Biochemist: The target is an IclR family transcriptional regulator domain-containing protein from Pseudomonadota.

Target sequence: MRKSGLKKAAPEKAAKRKKPAARSERVNSLARGLEVLLAFGRQGEPMTITDMALATGMPAAAARRMLLTLTDLGYVEQRGKRFQIGVRVLDLGYAYLASMPLWQIVQPVTERISQQFDVASSAAVLDGTDIVLVVRANNRQPSSVLVSTGTRQPAHVTAMGRVLLAHQEPAMLERILDRVAFTAFTPQSVKDRRQLEKILAEVRRQDYAIVDEEMEFGLRAIAVPLRNRRGEVVAALNAAGHKKLLDLKTLEAEILPAMIEAARQISAHIGS

Starting minibinder: MRYQRFYDRSYRLDDFYRRDGATPEQRRAALRAGRALVRELADSDDEQERFMREEMEKAIRRLERS

Here is the predicted structure of the unmutated complex.
Amino acid sequence: MRKSGLKKAAPEKAAKRKKPAARSERVNSLARGLEVLLAFGRQGEPMTITDMALATGMPAAAARRMLLTLTDLGYVEQRGKRFQIGVRVLDLGYAYLASMPLWQIVQPVTERISQQFDVASSAAVLDGTDIVLVVRANNRQPSSVLVSTGTRQPAHVTAMGRVLLAHQEPAMLERILDRVAFTAFTPQSVKDRRQLEKILAEVRRQDYAIVDEEMEFGLRAIAVPLRNRRGEVVAALNAAGHKKLLDLKTLEAEILPAMIEAARQISAHIGS
Amino acid sequence: MRYQRFYDRSYRLDDFYRRDGATPEQRRAALRAGRALVRELADSDDEQERFMREEMEKAIRRLERS
Repeated sequence: MRKSGLKKAAPEKAAKRKKPAARSERVNSLARGLEVLLAFGRQGEPMTITDMALATGMPAAAARRMLLTLTDLGYVEQRGKRFQIGVRVLDLGYAYLASMPLWQIVQPVTERISQQFDVASSAAVLDGTDIVLVVRANNRQPSSVLVSTGTRQPAHVTAMGRVLLAHQEPAMLERILDRVAFTAFTPQSVKDRRQLEKILAEVRRQDYAIVDEEMEFGLRAIAVPLRNRRGEVVAALNAAGHKKLLDLKTLEAEILPAMIEAARQISAHIGS
Repeated sequence: MRYQRFYDRSYRLDDFYRRDGATPEQRRAALRAGRALVRELADSDDEQERFMREEMEKAIRRLERS
């Protein structure tokens, strides 16, 4: 009656047995669904089922099931044979922001720094080899809109990333650095892991980071850690702008002290 | 920001190249993404985009040799 049309469980999935702490009950269809949603951001235009299968490397039948399910749930919109991301996805981002009061405290600080020094100011957290920008202000372009929220930047060439990397536990830092891509963005980009480790040691000692044209020509930035009441670094705060407006003496003499004081005030508000 | 696409594609190439057990399908997807970026940047007048195109070409050649 029943054909054995279901393949044997993949050997690598033999770890179905439940264990107290380390056992994962991975649901592949959920992982694939999230991968499909993320692929829209990389593509930038409406996609067919075939386009999605090619972009994600999953079989076309799997891509079809994910797209139709996400359409039924309202996270994807279908027009003919093409699919695009739906506005409901923003609810996921809002759930993160609403659950964390830190960002409500930090947002006006970024606005004050941006206005005071005519720079962009952001706060970010570490996620693997990336930083994720959560709040941002820019006096020249007062886009407090979500355009910059959720943006990923490489940790190893950003001031905020270096601050966050420098304060990781040694074993975790090792795992992160094993996965850093050192393909250069500019001729000034840090070249390799050994150079980065020296930079991080200095950042750890001085408790701030300055980067100069490492991610973008002309871009200069400075960052400081944001600490919770227990002294743990939980985020980083930056000021960034073009080097024509941000000479190094101004960064160290005026902007850095203001940012250190801002970080202290943020920490005190979290603690109270 | 144009470096965001460069970073995403460069990250995929380098990460998959260094991971044990990357599948041939994942490798082909990474190569397709990298080559698409090179084509997107092919006619750029921007000095940084030209630098990044050359760096992506180097990353593609590294992956092709593996």

Structural biologist: Every structure and outcome here is predicted, and none is measured.

Biochemist: Would dropping Y7W/D14E/A29E mean missing a better binder?

Structural biologist: No, predicted binding declines, so the starting design remains our reference. Binder W7 still lies against target P154 and F185 and adds R152, but loses the tyrosine's hydrogen bond to D130, a plausible cost. Binder E14 keeps the aspartate's contacts, and E29 has no steady partner.

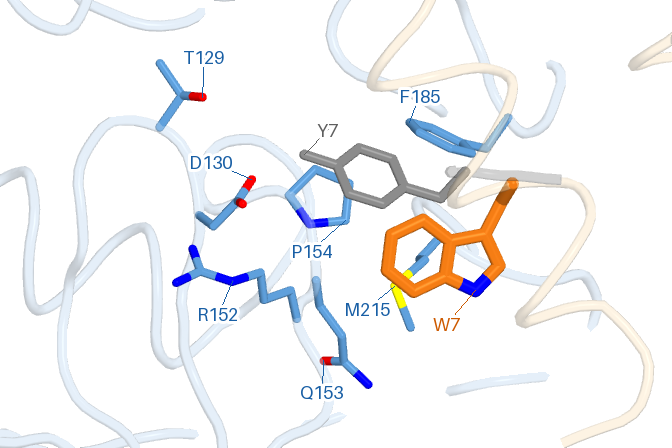
Y7W near target D130, P154 and F185, with the old side chain gray, the new orange and target residues blue. Dashes in these pictures mark polar contacts in a single prediction; the description keeps to bonds found in a majority of the models.

Biochemist: Would M1H/Y11T make a stronger or weaker binder?

Structural biologist: Neither; the prediction is comparable, and the reference stays. Binder position 1 is free either way, and Y11 only grazed target T129, R179 and A181. The pose shifts and binder Q48 and M52 shed contacts, apparently at little cost.

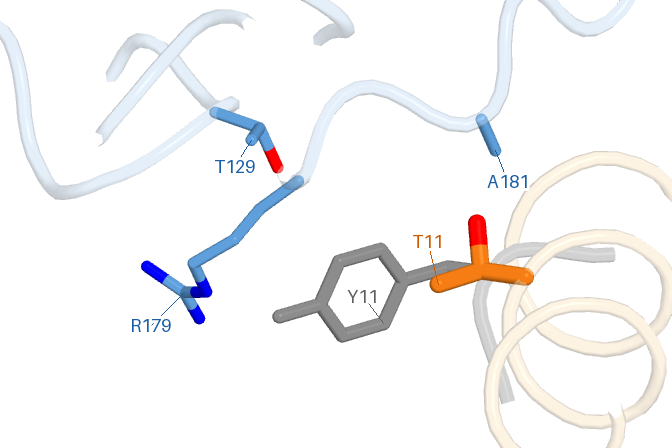
Y11T beside target T129, R179 and A181.

Biochemist: Does Y3L/F6Y/R19G leave binding intact?

Structural biologist: Yes, predicted binding improves, making this the reference. Binder Y6 keeps a ring against target T183 and F185 while adding a hydrogen bond to the A184 backbone. Binder L3 retains target F185 but loses M215. R19G removes a positive charge near target R179, although binder R18 moves close instead, and binder Y11 now bonds to that residue's backbone. Any of these changes could contribute.

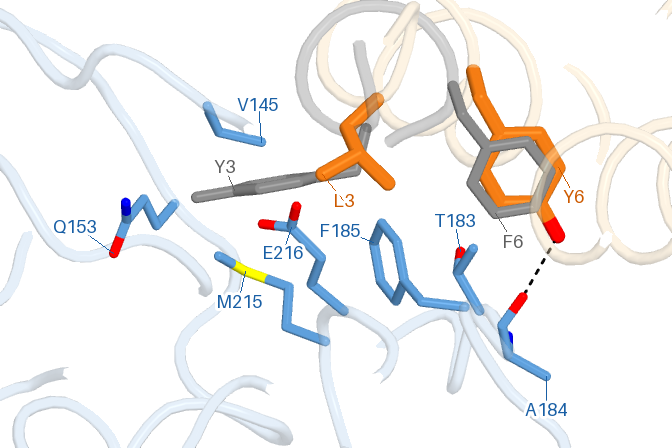
Y3L/F6Y with target T183, A184, F185 and M215.

Biochemist: Does Q4A/Y6R/G19R compromise recognition of the target?

Structural biologist: Yes, severely, in the prediction. Binder R6 loses the ring's hold on target T183 through F185, and binder R19 restores a like charge near target R179. The pose shifts, breaking hydrogen bonds from binder S10 and Y11. Binder Q4 had little contact, so I suspect the lost ring most.

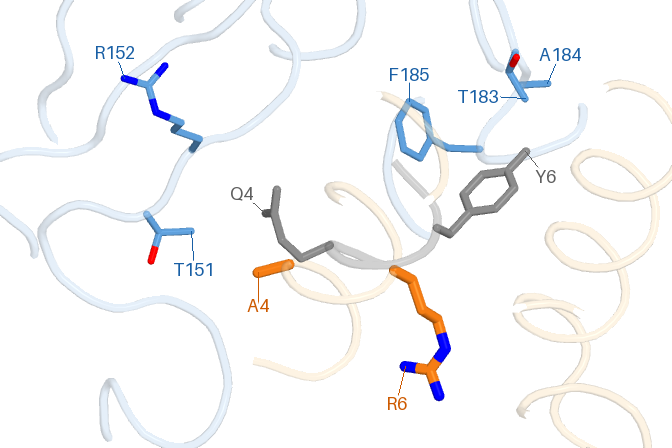
Y6R/Q4A with target R152, T183, A184 and F185.

Biochemist: Summarise the binding consequence of Y7E/D14E/E55L.

Structural biologist: Greatly reduced predicted binding, with no reliable placement of the binder. Y7E replaces a ring that rested on target P154 and F185 and bonded to D130, which a glutamate might repel. Binder D14 touched target A181 and E55 brushed target A184; their shares cannot be separated.

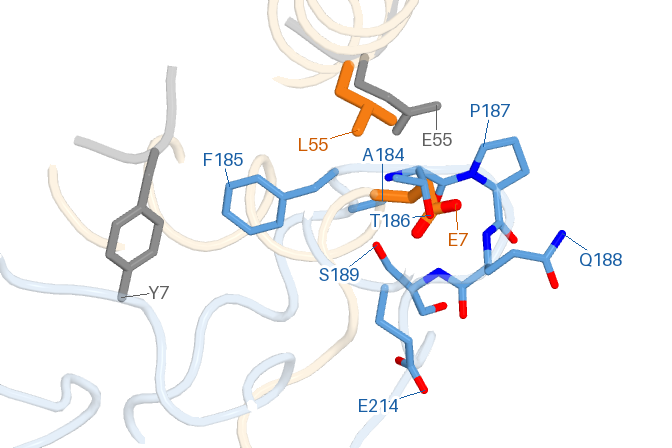
Y7E/E55L overlaid on the reference pose, with target A184, F185 and P187.

Biochemist: Would dropping S10T/Q26I mean missing a better binder?

Structural biologist: No, modelled binding falls sharply. Binder T10 keeps serine's hydrogen bond to target T183 and adds packing, while binder position 26 stays off the interface. Binder Y11 loses its bond to the target R179 backbone, but the contacts hardly explain so large a fall.

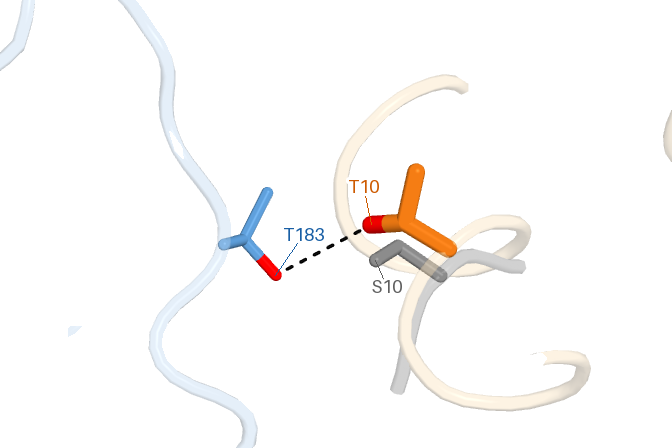
S10T beside target T183.

Biochemist: Would Y11K give a stronger or weaker binder?

Structural biologist: Stronger, by prediction, and it becomes the reference. Binder Y11 bonded to the target R179 backbone and leaned on A181; the lysine instead forms a salt bridge with target D130. Binder Y7 and S10 also settle against target T183. This mutation stands alone, and the charge pairing probably explains its benefit.

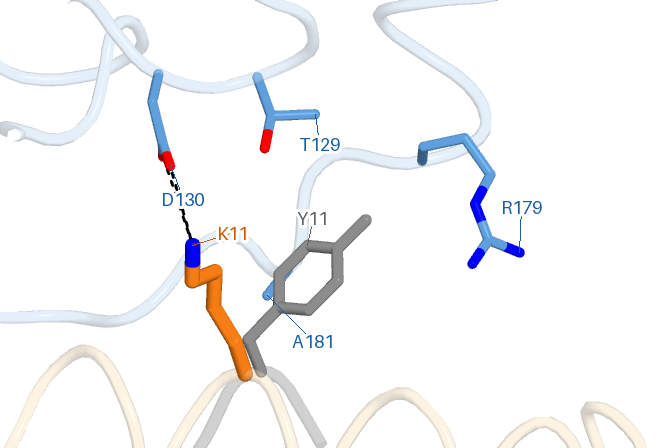
Y11K with target T129, D130, R179 and A181.

Biochemist: Does L3Q/D14W/F51W leave binding intact?

Structural biologist: No, it impairs predicted binding. Binder L3 nestled against target F185 and E216, which glutamine only skims. Binder W14 adds target F182 to its A181 contact, and binder W51 still covers target A184 through P187, but the pose shifts. Lost leucine packing or the added bulk could be responsible.

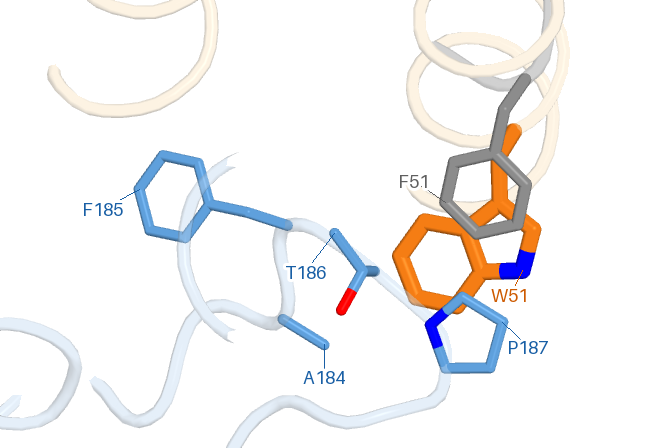
F51W against target A184, F185, T186 and P187.

Biochemist: Does E47N compromise recognition?

Structural biologist: No, predicted recognition is essentially unaffected, and the reference keeps E47. Both side chains rest against target F217, suggesting that this contact needs no charge. A salt bridge appears between binder R12 and target E35 without evident benefit.

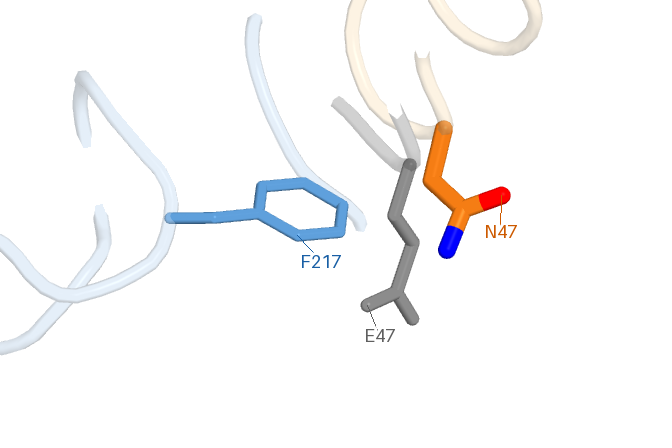
E47N beside target F217.

Biochemist: Summarise what S10I/D14L does to binding.

Structural biologist: Predicted binding is reduced. Binder I10 still touches target T183 but has no hydroxyl to hydrogen-bond with it, and binder Y7 loses its contact there too. Binder L14 meets target A181 as aspartate did, so position 10 seems the likelier cause.

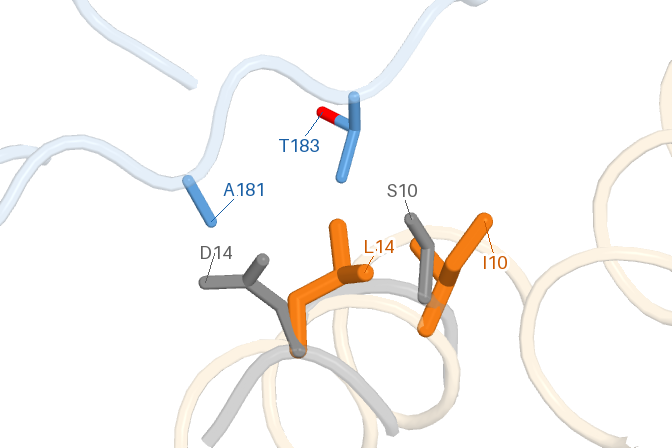
D14L/S10I with target A181 and T183.

Biochemist: Would dropping G34A/R53A mean missing a better binder?

Structural biologist: Yes, it is predicted to bind better, so keep it as the reference. Neither binder position has a steady target contact before or after, though binder E55 now rests on target A184. Alanine favors helices, especially compared with glycine, so the mutations may steady helices 2 and 3. Direct contacts don't explain the gain.

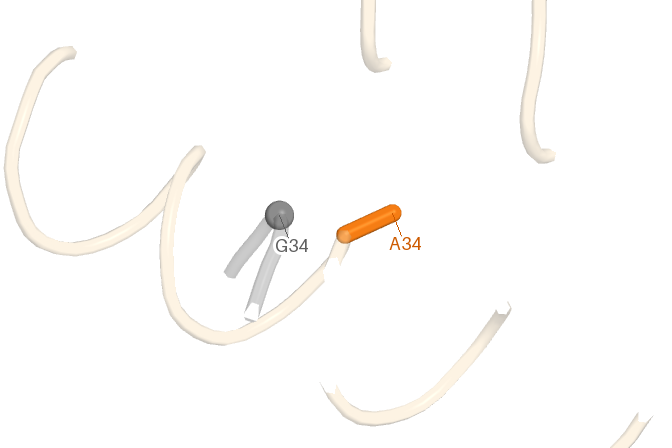
G34A, with no target residue near enough to draw.

Biochemist: With E47Y/M52I, would you call the binder stronger or weaker?

Structural biologist: Much weaker in the prediction, with no dependable pose. In the reference's helix 3, E47 meets target F217 and M52 meets target F185. A bulky ring, or a branched side chain replacing flexible methionine, might fit poorly; I can't tell which.

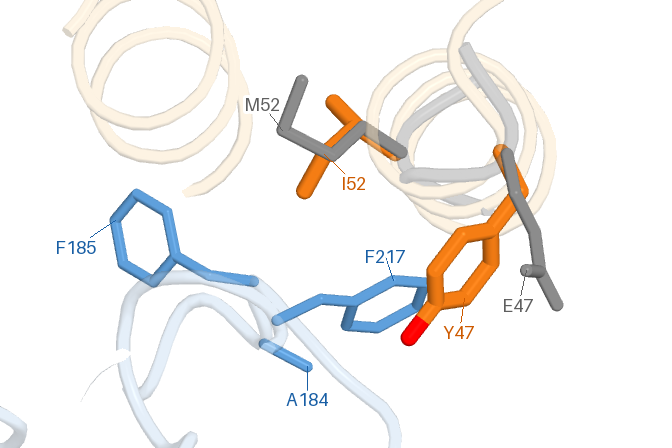
E47Y/M52I overlaid on the reference pose, with target A184, F185 and F217.

Biochemist: Does F51D leave binding intact?

Structural biologist: No, computed binding is badly impaired, and the binder's placement becomes uncertain. Binder F51 spread across the target loop from A184 to P187. A short, charged aspartate presumably cannot replace that broad nonpolar surface and would be costly to bury.

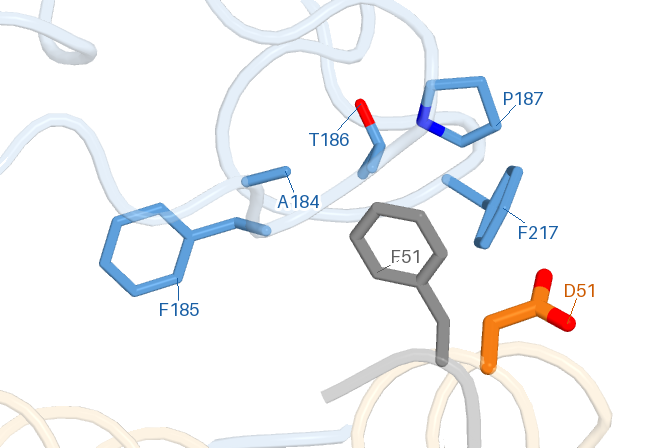
F51D with target A184, F185, T186 and P187.

Biochemist: Does Y7F/R18F/E47Y compromise recognition?

Structural biologist: Yes, predicted recognition suffers greatly, and no trustworthy pose emerges. Y7F removes the hydroxyl that bonded to target D130, and R18F removes the side chain that bonded to the target backbone at D178 and V180. E47Y, beside target F217, again accompanies a large loss, but hasn't been isolated.

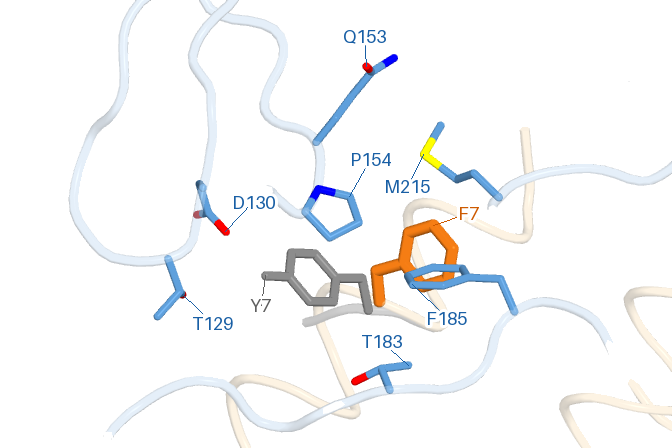
Y7F overlaid on the reference pose, with target D130, P154, T183 and F185.

Biochemist: Summarise the binding consequence of L3Y/Q4R/S10V.

Structural biologist: Reduced binding is expected. Binder Y3 keeps target E216 but loses F185, and binder R4 loses glutamine's faint touch on target R152. Binder V10 cannot hydrogen-bond to target T183, from which binder Y6 and Y7 also withdraw. Helix 1 probably grips the loop less well.

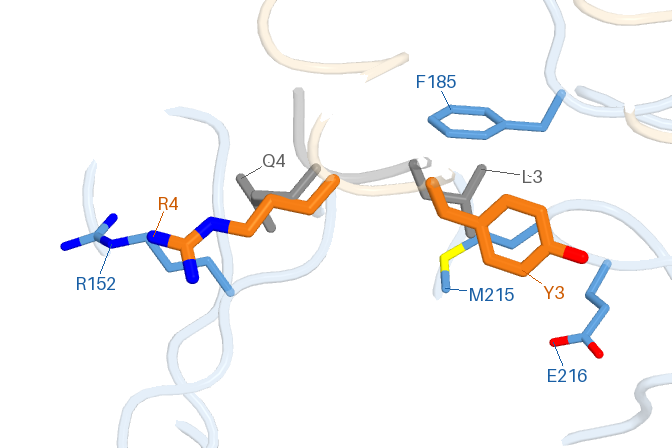
L3Y/Q4R with target R152, F185, M215 and E216.

Biochemist: Would leaving out Y6E mean missing a better binder?

Structural biologist: No, predicted binding declines steeply. Binder E6 keeps neither the ring's packing against target T183 and F185 nor its bond to the A184 backbone. The pose shifts, and binder L3, Y7 and S10 lose contacts with that loop. New contacts with target T129, R152 and Q153 don't compensate, suggesting that the ring anchors helix 1.

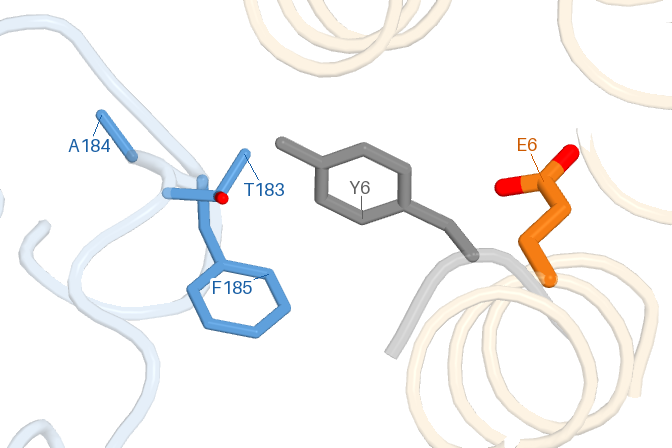
Y6E beside target T183, A184 and F185.

Biochemist: Would F51Y make a stronger or weaker binder?

Structural biologist: Neither; predicted binding is comparable, so the reference keeps F51. Tyrosine covers the same target residues, A184 through P187, and binder Q48 adds a contact with target T186. The ring appears to matter, with the hydroxyl merely tolerated.

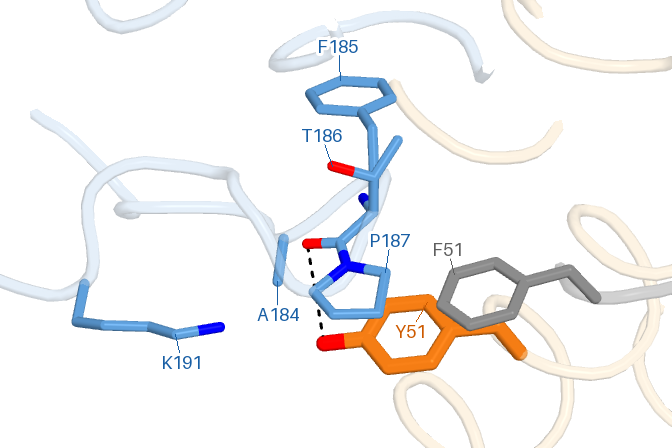
F51Y against target A184, F185, T186 and P187.

Biochemist: Which design comes out best overall?

Structural biologist: The one carrying Y3L/F6Y/Y11K/R19G/G34A/R53A. It is predicted to bind far better than the start, with a confidently modelled interface.

Its sequence: MRLQRYYDRSKRLDDFYRGDGATPEQRRAALRAARALVRELADSDDEQERFMAEEMEKAIRRLERS

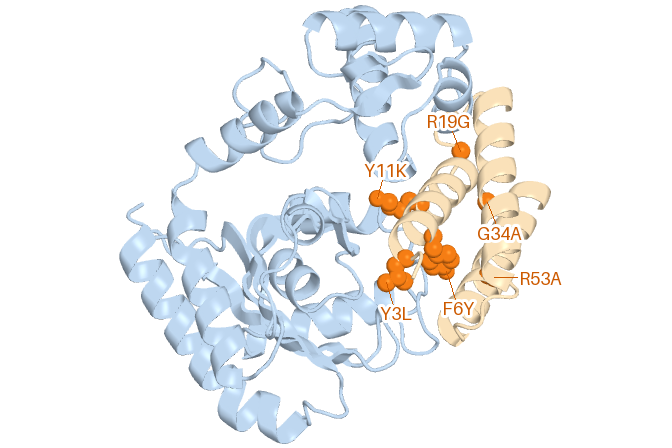
The final complex, with the target pale blue, the binder pale orange and side chains differing from the start as orange spheres.

Biochemist: What does this target want from a binder?

Structural biologist: The predictions favor covering the target loop from T183 to P187, especially F185, with binder helices 1 and 3. The clearest requirements are at binder positions 6 and 51: tyrosine at the first, and phenylalanine or tyrosine at the second. Binder L3 and M52 add nonpolar packing, while binder Q48, never varied, bonds to the target backbone at F185, M215 and F217.

Around that core, they favor binder K11 and Y7 as partners for target D130, and a small serine at binder position 10 for target T183. Glutamate or asparagine serves at binder position 47. Away from the interface, alanines at binder positions 34 and 53 help as a pair.

They argue most directly against acidic residues at binder positions 6 and 51. Replacing binder Y7, putting threonine, valine or isoleucine at 10, or putting tyrosine at 47 also looks unfavorable, though those mutations always came with others.